Interviewer: What surface does the binder cover on this target, a 2Fe-2S ferredoxin-type domain-containing protein from a Cloacimonadota bacterium?

Designer: A patch of strands and loops with a little helix, mixing charged and hydrophobic side chains. The structures are computed, and every change in binding reflects a model's assessment of the interface rather than a measurement.

Interviewer: The target sequence is: MAKVYFSKEKVSFDVDQPISILSLALNNNIPITHRCGAELKCSSCKFRMLEGEKAFSEPSTAEIRLLKKFDYPDFIRLACQAKVDPDFEGTIEVGTIIKTHNKQRKTFK

The starting binder, a nanobody, is: EVQLVESGGGLVQAGGSLRLSCVASGITVEDNMLAWYRQPPGNERDWVATIEDDRINYADSVKGRFTVSRDNAKNTLYLQMNSLEPEDTATYYCWDFNNDIWGQGTLVTVSS

The predicted pose of the binder on its target:
Amino acid sequence: MAKVYFSKEKVSFDVDQPISILSLALNNNIPITHRCGAELKCSSCKFRMLEGEKAFSEPSTAEIRLLKKFDYPDFIRLACQAKVDPDFEGTIEVGTIIKTHNKQRKTFK
Amino acid sequence: EVQLVESGGGLVQAGGSLRLSCVASGITVEDNMLAWYRQPPGNERDWVATIEDDRINYADSVKGRFTVSRDNAKNTLYLQMNSLEPEDTATYYCWDFNNDIWGQGTLVTVSS
């Protein structure tokens, strides 16, 4: 059973079925920016793969096109597309990216 | 509203050094994931470096020559560029990953 650590929130969740980082975050009330509901129409749900890159599903051609459009570094994936392998053995760590303009942060302690 | 304003670009000889600044408003540089990108003439924008908290990542082409830092009191991101090469000629942009905002860019020209 894989375990995903959210670095900003300092919490982990067990994964027993393939699940996207977006769904895992939303199911557990972890703030994450999203807009298109996993339809690959925007890049707003980006997140950082901090450890365990091989635990994530390979990006589709459509995801690759979006990541390349913005030339994101290779540790950035779209949370709606990146699914965790529940059988991965090793450390899985991710960093969420959320809107912060006007200094209104969603990470209230 | 979020604004990023780059400055410090100019003409420099190969082997020289230059420091770029990106002054932010509407965000706090220490709270965001920020990046430097560059666009060589006639080409697409390329990622140069990112900084978030104490994690800094560089593109292979600039590793060891470029250094990112920030001054939280001035709400400013810096790019120190050393050992400049003609291939470093580009418009340099500051990017805010959290809000998807670009600055206006500053031109760096490296002559041989």

Numbering is sequential along each chain, with no antibody scheme. In the binder's CDR3, Asn98 packs against the target's Ile97 and Thr100 and hydrogen-bonds to the backbone of its Ile98. How does asparagine 98 to serine change affinity?

Designer: It is predicted to lower it sharply, leaving no reliable binding arrangement. Serine is polar but shorter, and may not reach that backbone.

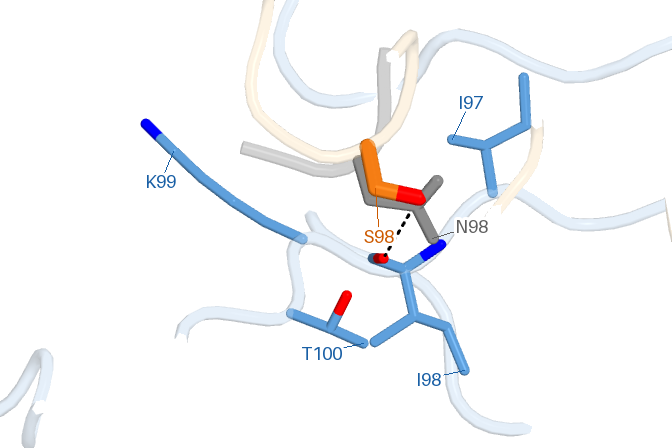
Asparagine 98 to serine beside target Ile97, Ile98, Lys99 and Thr100, with the old side chain gray, the new one orange and target residues blue. Only one of the repeated predictions is pictured each time, with dashes for its possible hydrogen bonds; the text counts only contacts that most of the models share.

Interviewer: The next candidate pairs asparagine 98 to tryptophan with arginine 55 to histidine. Arg55, in CDR2, forms a salt bridge with target Glu93, rests on Leu50 and lies near the like-charged Arg48. Is the effect positive, negative or null?

Designer: Strongly negative, in the prediction. The nanobody has no dependable placement. Both changes could disturb polar contacts, and this pair cannot separate their effects.

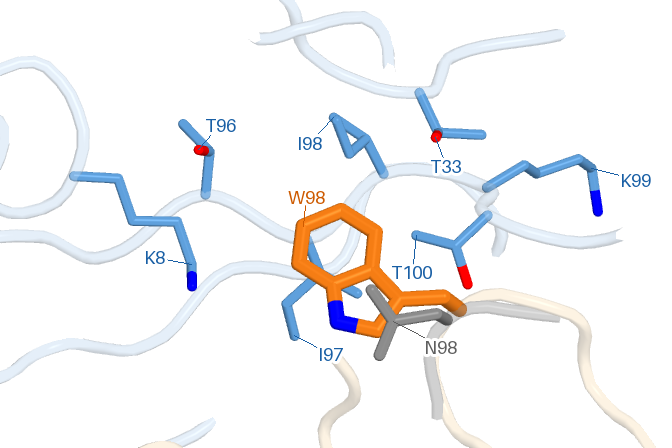
Asparagine 98 to tryptophan, overlaid on the earlier pose, near target Ile97, Ile98 and Thr100.

Interviewer: Binder Asp100, in CDR3, makes a salt bridge with target Lys46. Would aspartate 100 to phenylalanine compromise the hold?

Designer: Yes, severely, according to the model, which cannot settle on a complex. An uncharged ring probably leaves the lysine without its partner.

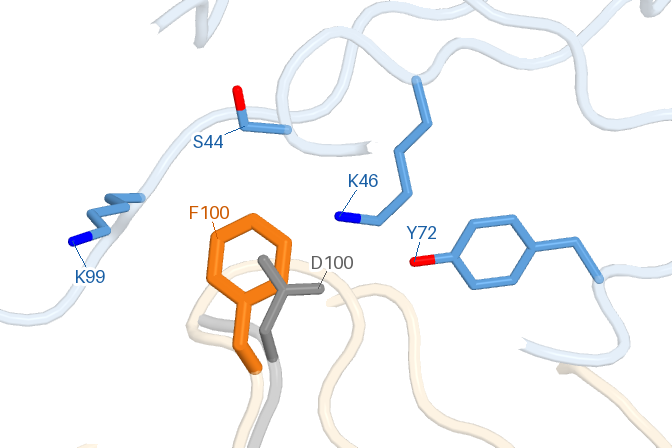
Aspartate 100 to phenylalanine near target Ser44, Lys46, Tyr72 and Lys99.

Interviewer: Binder Asp31, in CDR1, has no steady target contact. Does aspartate 31 to proline, with asparagine 98 to glutamine at that backbone contact, improve recognition?

Designer: No, predicted recognition is far worse, and the docking is uncertain. Glutamine may carry the amide too far out, or proline may distort CDR1.

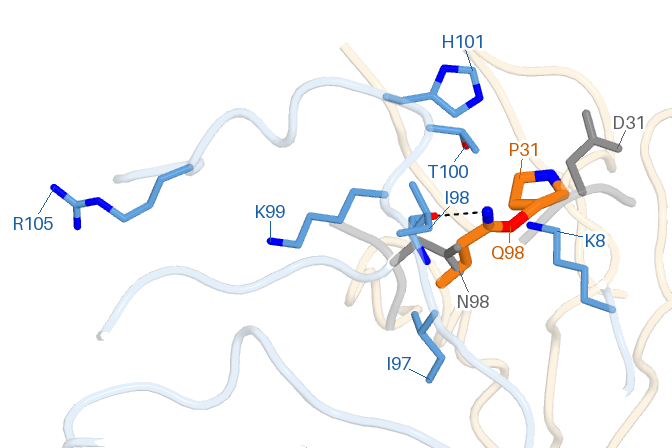
Asparagine 98 to glutamine and aspartate 31 to proline, with target Ile97, Ile98, Thr100 and Arg105.

Interviewer: Does asparagine 98 to tyrosine, at the same spot beside target Ile98, gain or lose affinity against the best design so far?

Designer: It is predicted to lose a great deal, with no convincing complex. A bulky ring probably cannot reproduce the fit and hydrogen bonding of a compact amide.

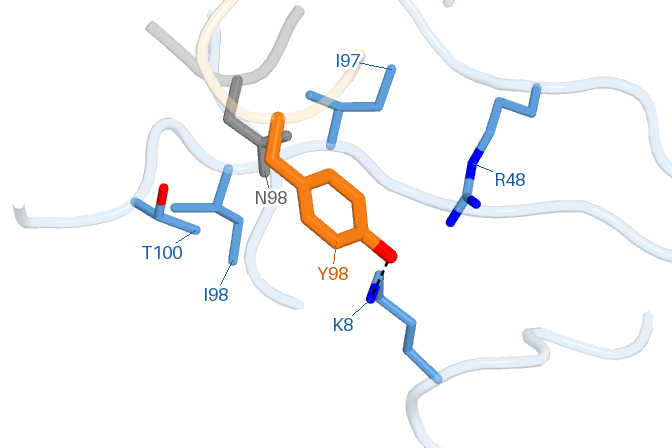
Asparagine 98 to tyrosine near target Ile97, Ile98 and Thr100.

Interviewer: Is complex formation favored or disfavored by aspartate 31 to glutamate, at that noncontacting CDR1 position?

Designer: Neither; the prediction is about the same. Glutamate keeps the charge and also finds no lasting partner. The starting design stays.

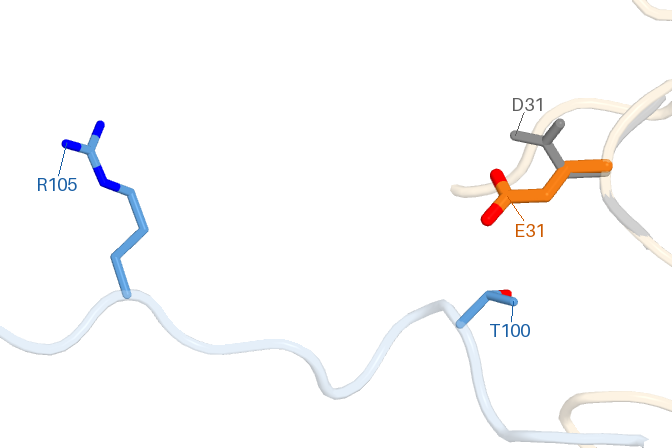
Aspartate 31 to glutamate with target Thr100 and Arg105.

Interviewer: How does asparagine 98 to tryptophan alone change affinity, replacing the amide that bonds to the target backbone?

Designer: Predicted affinity drops steeply, and no trustworthy pose emerges. The large ring probably fits poorly, and this change would suffice to explain the earlier result with histidine 55.

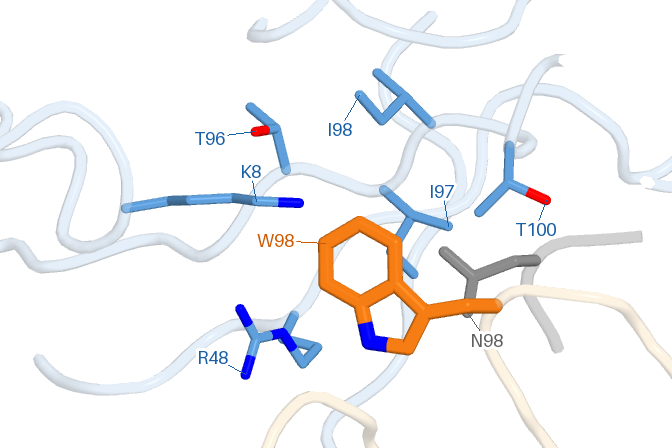
Asparagine 98 to tryptophan near target Arg48, Ile97, Ile98 and Thr100.

Interviewer: In CDR1, Ile27 grazes target Thr100, while Asn32 packs against it and hydrogen-bonds to it. What is the effect of isoleucine 27 to phenylalanine with asparagine 32 to phenylalanine?

Designer: Strongly negative, as modelled. Phe27 makes no steady contact, and Phe32 still lies against Thr100 but without the hydrogen bond. That loss may matter, though either ring could also crowd the loop.

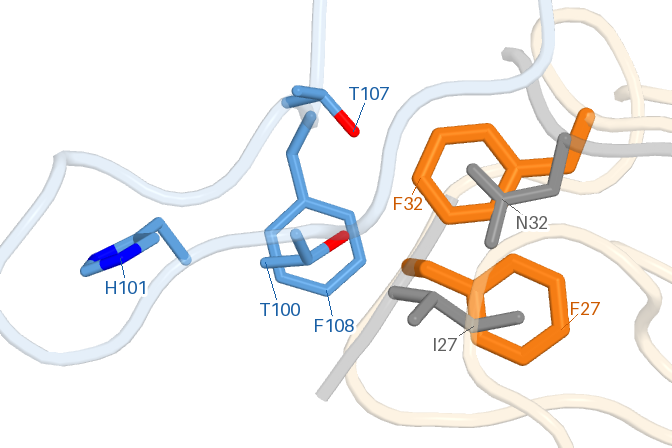
Asparagine 32 to phenylalanine and isoleucine 27 to phenylalanine, with target Thr100 and His101.

Interviewer: Binder Asn99 hydrogen-bonds to target Thr100 and to the backbone of both Thr100 and His101. Next to it, Asp100 pairs with target Lys46. Would asparagine 99 to glutamate with aspartate 100 to glutamate compromise the hold?

Designer: Unlikely; the predicted hold tightens, and this becomes the best design so far. Glu100 keeps the salt bridge. Glu99 keeps the old hydrogen bonds, adds one to His101 and another from its own backbone to target Lys99, and packs against both. Extra negative charge plausibly suits this lysine-bearing region, but I cannot credit either change alone.

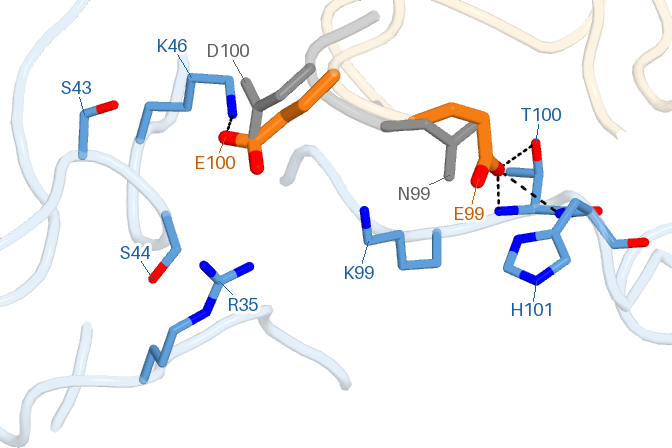
Asparagine 99 to glutamate and aspartate 100 to glutamate, with target Lys46, Lys99, Thr100 and His101.

Interviewer: Both glutamates carry forward. Phe97, in CDR3, packs against target Lys46 and Tyr72, and its backbone hydrogen-bonds to Lys46. Does phenylalanine 97 to valine improve recognition?

Designer: No, computed recognition is much worse, with no secure placement. Valine is hydrophobic too, but probably too small to cover what the ring covers.

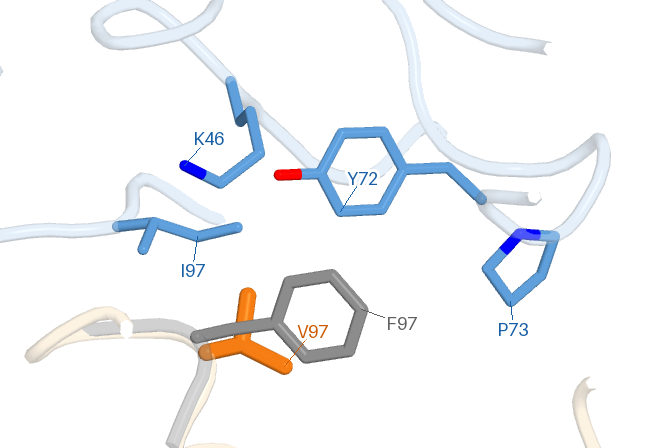
Phenylalanine 97 to valine near target Lys46, Tyr72, Pro73 and Ile97.

Interviewer: Glu52, in CDR2, forms salt bridges with target Lys8 and Arg48 and packs against the latter. Binder Asn98 now rests on target Ile97 and Ile98, keeping its bond to that backbone. Does glutamate 52 to lysine with asparagine 98 to lysine gain or lose affinity?

Designer: It loses heavily in the prediction, and the pose is unresolved. Lys52 would face two positive charges, but replacing Asn98 could be enough by itself.

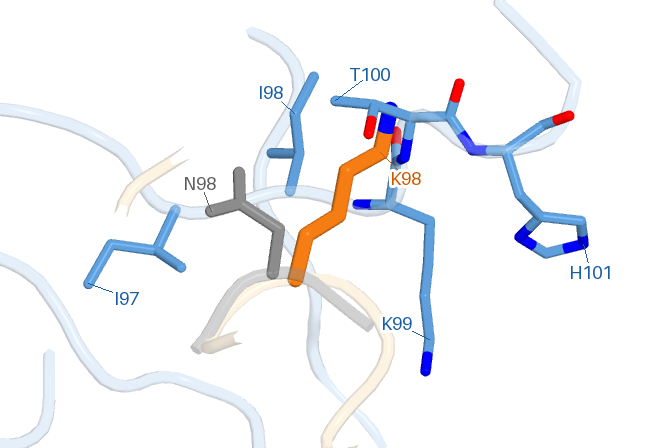
Asparagine 98 to lysine, overlaid on the earlier pose, near target Ile97, Ile98 and Thr100.

Interviewer: Is complex formation favored by arginine 55 to glycine, at the position that reaches target Glu93 and Leu50 and sits near Arg48?

Designer: It is predicted to be disfavored. Glycine makes no steady contact, and binder Met33 loses its packing on target Ile76. Arginine's salt bridge and packing apparently outweigh any repulsion from Arg48.

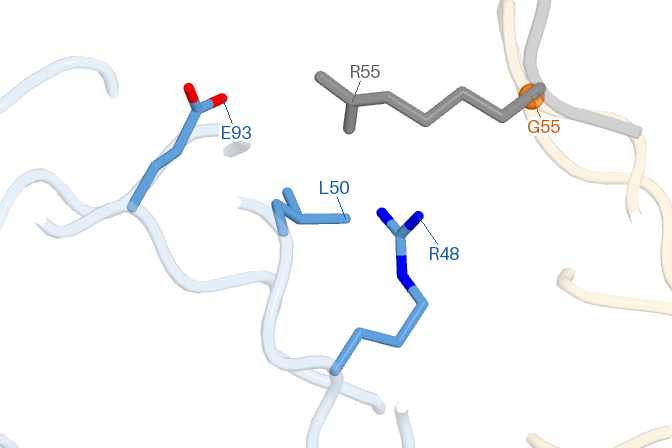
Arginine 55 to glycine with target Arg48, Leu50 and Glu93.

Interviewer: Binder Glu99 hydrogen-bonds along the target loop from Lys99 to His101. How does glutamate 99 to isoleucine change affinity?

Designer: The model expects it to fall. Isoleucine only brushes Thr100 and His101. Binder Glu100 gains packing on target Lys46, but binder Val2 and Asn32 lose theirs on His101 and Thr100. The loop seems to need a hydrogen-bonding side chain here.

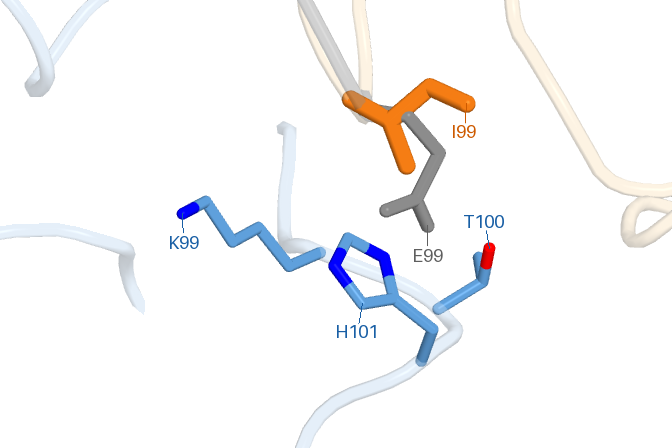
Glutamate 99 to isoleucine beside target Lys99, Thr100 and His101.

Interviewer: Gly26, in CDR1, just skims target His101, and binder Arg55 pairs with target Glu93. Is glycine 26 to arginine with arginine 55 to histidine positive, negative or null?

Designer: Negative, by prediction. Arg26 still only skims His101, while His55 lightly touches target Arg48 and Leu50 and lacks the salt bridge. That fits the glycine result at 55, though Arg26 could contribute.

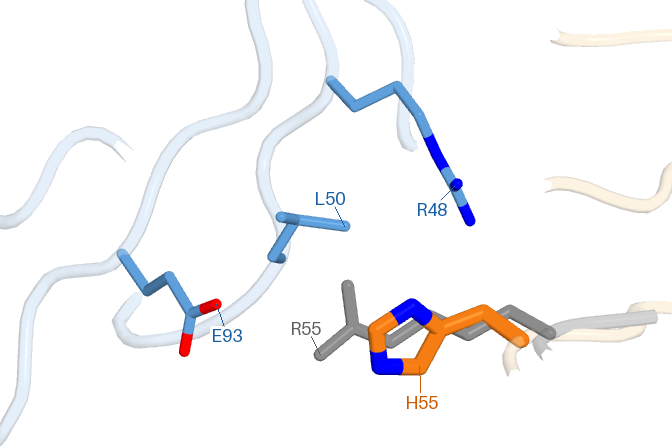
Arginine 55 to histidine near target Arg48, Leu50 and Glu93.

Interviewer: Would glutamate 99 to aspartate, shortening the side chain that bonds to target Thr100 and His101, compromise the hold?

Designer: Unlikely; the predicted hold stays about the same, so Glu99 remains. Aspartate packs on Thr100 and bonds to its side chain and backbone, but gives up target Lys99 and His101. Binder Ile27 gains packing on Thr100, while Val2 and Asn32 lose theirs, as with isoleucine. An acid bonded to Thr100 may therefore be enough.

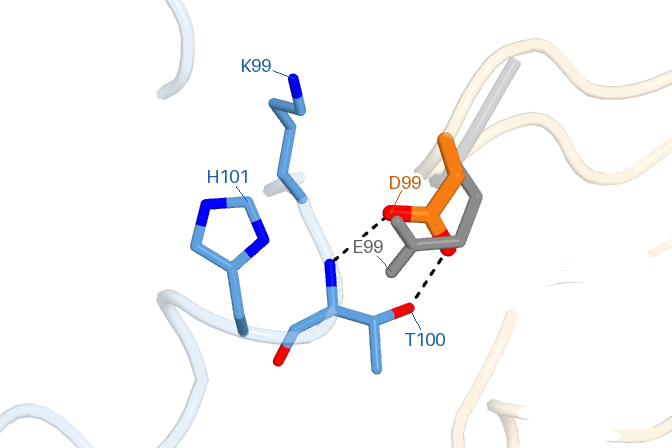
Glutamate 99 to aspartate beside target Lys99, Thr100 and His101.

Interviewer: Does phenylalanine 97 to tryptophan, replacing the ring against target Lys46 and Tyr72, improve recognition?

Designer: Yes, predicted recognition improves, making this the best design so far. Trp97 loses the backbone hydrogen bond but covers target Pro73 and Ile76 as well as Lys46 and Tyr72. Binder Asn57 gains a hydrogen bond to target Arg48, Arg55 packs on Arg48, and Glu100 packs on Lys46. Meanwhile binder Met33 loses packing on target Phe75 and Ile76, and Glu52 on Arg48. Taken with the valine result, this suggests the site rewards a broad ring.

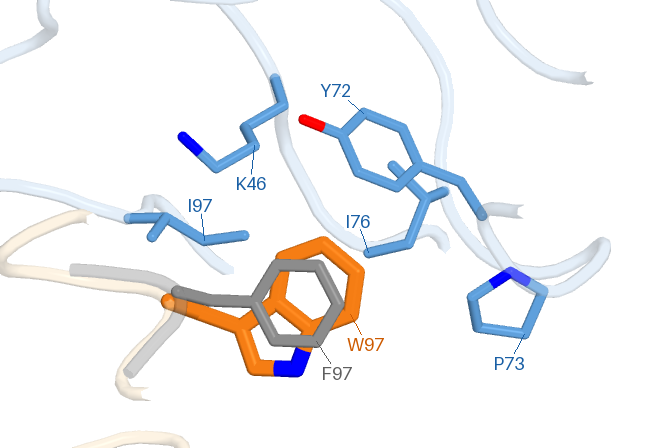
Phenylalanine 97 to tryptophan with target Lys46, Tyr72, Pro73 and Ile76.

Interviewer: Trp97 carries forward. Binder Glu52 still bridges target Lys8 and Arg48, and binder Asn98 bonds to the backbone of target Ile98, packing on it and Thr100. Does glutamate 52 to aspartate with asparagine 98 to leucine gain or lose affinity?

Designer: It is expected to lose substantially, and no credible complex forms in the model. Leucine is near asparagine's size, but its side chain cannot hydrogen-bond. The shorter aspartate may also fall short of its partners, so the cause is uncertain.

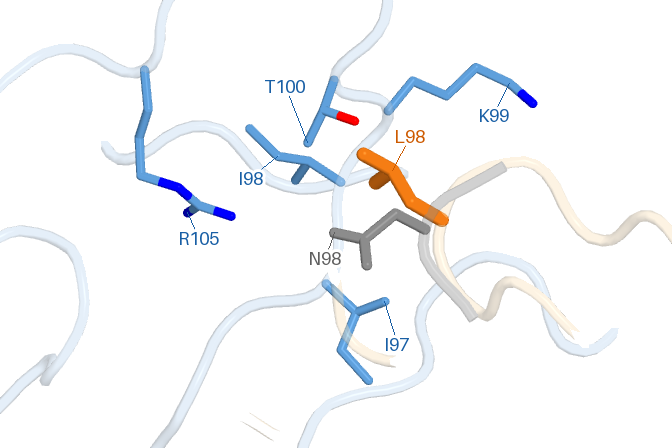
Asparagine 98 to leucine near target Ile97, Ile98, Lys99 and Thr100.

Interviewer: Thr28, in CDR1, has no steady contact. Asn57, in CDR2, hydrogen-bonds to target Arg48 and lies against Phe75. Is complex formation favored by threonine 28 to aspartate with asparagine 57 to arginine?

Designer: It is strongly disfavored in the prediction. Asp28 packs on target Lys106 and bonds to its backbone, binder Asp31 gains a salt bridge with target Lys103, and binder Met33 regains Phe75. Arg57 keeps Phe75 but loses the bond to Arg48, and binder Arg55 stops packing there. Another positive charge near Arg48 may outweigh the added contacts, though neither change is isolated.

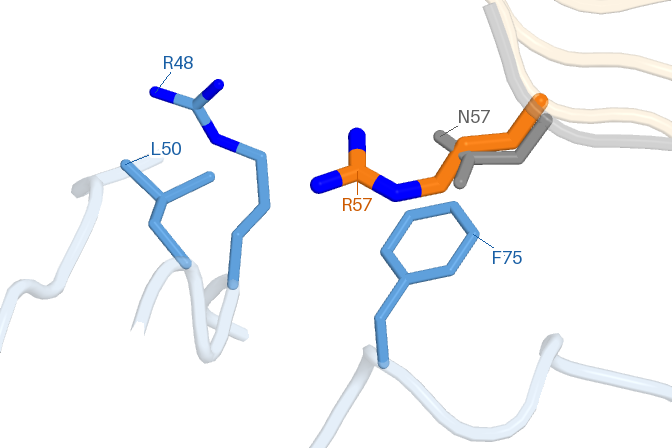
Asparagine 57 to arginine near target Arg48, Leu50 and Phe75.

Interviewer: Which design is best overall?

Designer: The one combining phenylalanine 97 to tryptophan, asparagine 99 to glutamate and aspartate 100 to glutamate, all in CDR3. It is predicted to bind far better than the start, with a confidently modelled interface.

Its sequence is: EVQLVESGGGLVQAGGSLRLSCVASGITVEDNMLAWYRQPPGNERDWVATIEDDRINYADSVKGRFTVSRDNAKNTLYLQMNSLEPEDTATYYCWDWNEEIWGQGTLVTVSS

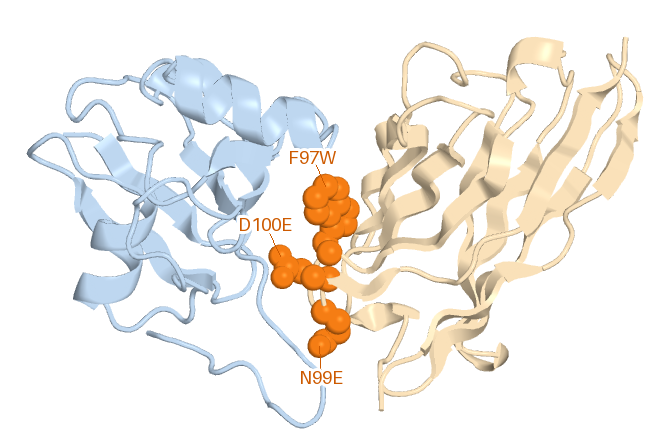
The final complex, with the target pale blue, the binder pale orange and the side chains that differ from the start as orange spheres.

Interviewer: What does this target want from a binder?

Designer: The predictions favor a CDR3 with a large aromatic at 97 over target Tyr72, Pro73 and Ile76, and asparagine at 98 against the backbone of target Ile98. They favor glutamate or aspartate at 99, bonded to target Thr100, and an acid at 100, paired with target Lys46.

In CDR2 they favor arginine at 55, reaching target Glu93. Binder Glu52 and Asn57 around target Arg48, and binder Asn32 on target Thr100, look worth keeping, although each is only changed alongside another residue. Framework Tyr37, Trp47 and Thr50 contact the target from Asp71 to Phe75, but their importance is untested.

The predictions argue against a small side chain at 97, hydrophobic ones at 99 or 100 and, more tentatively, added positive charge near target Arg48. Above all, they argue against replacing binder Asn98, since no candidate without it yields a reliable complex.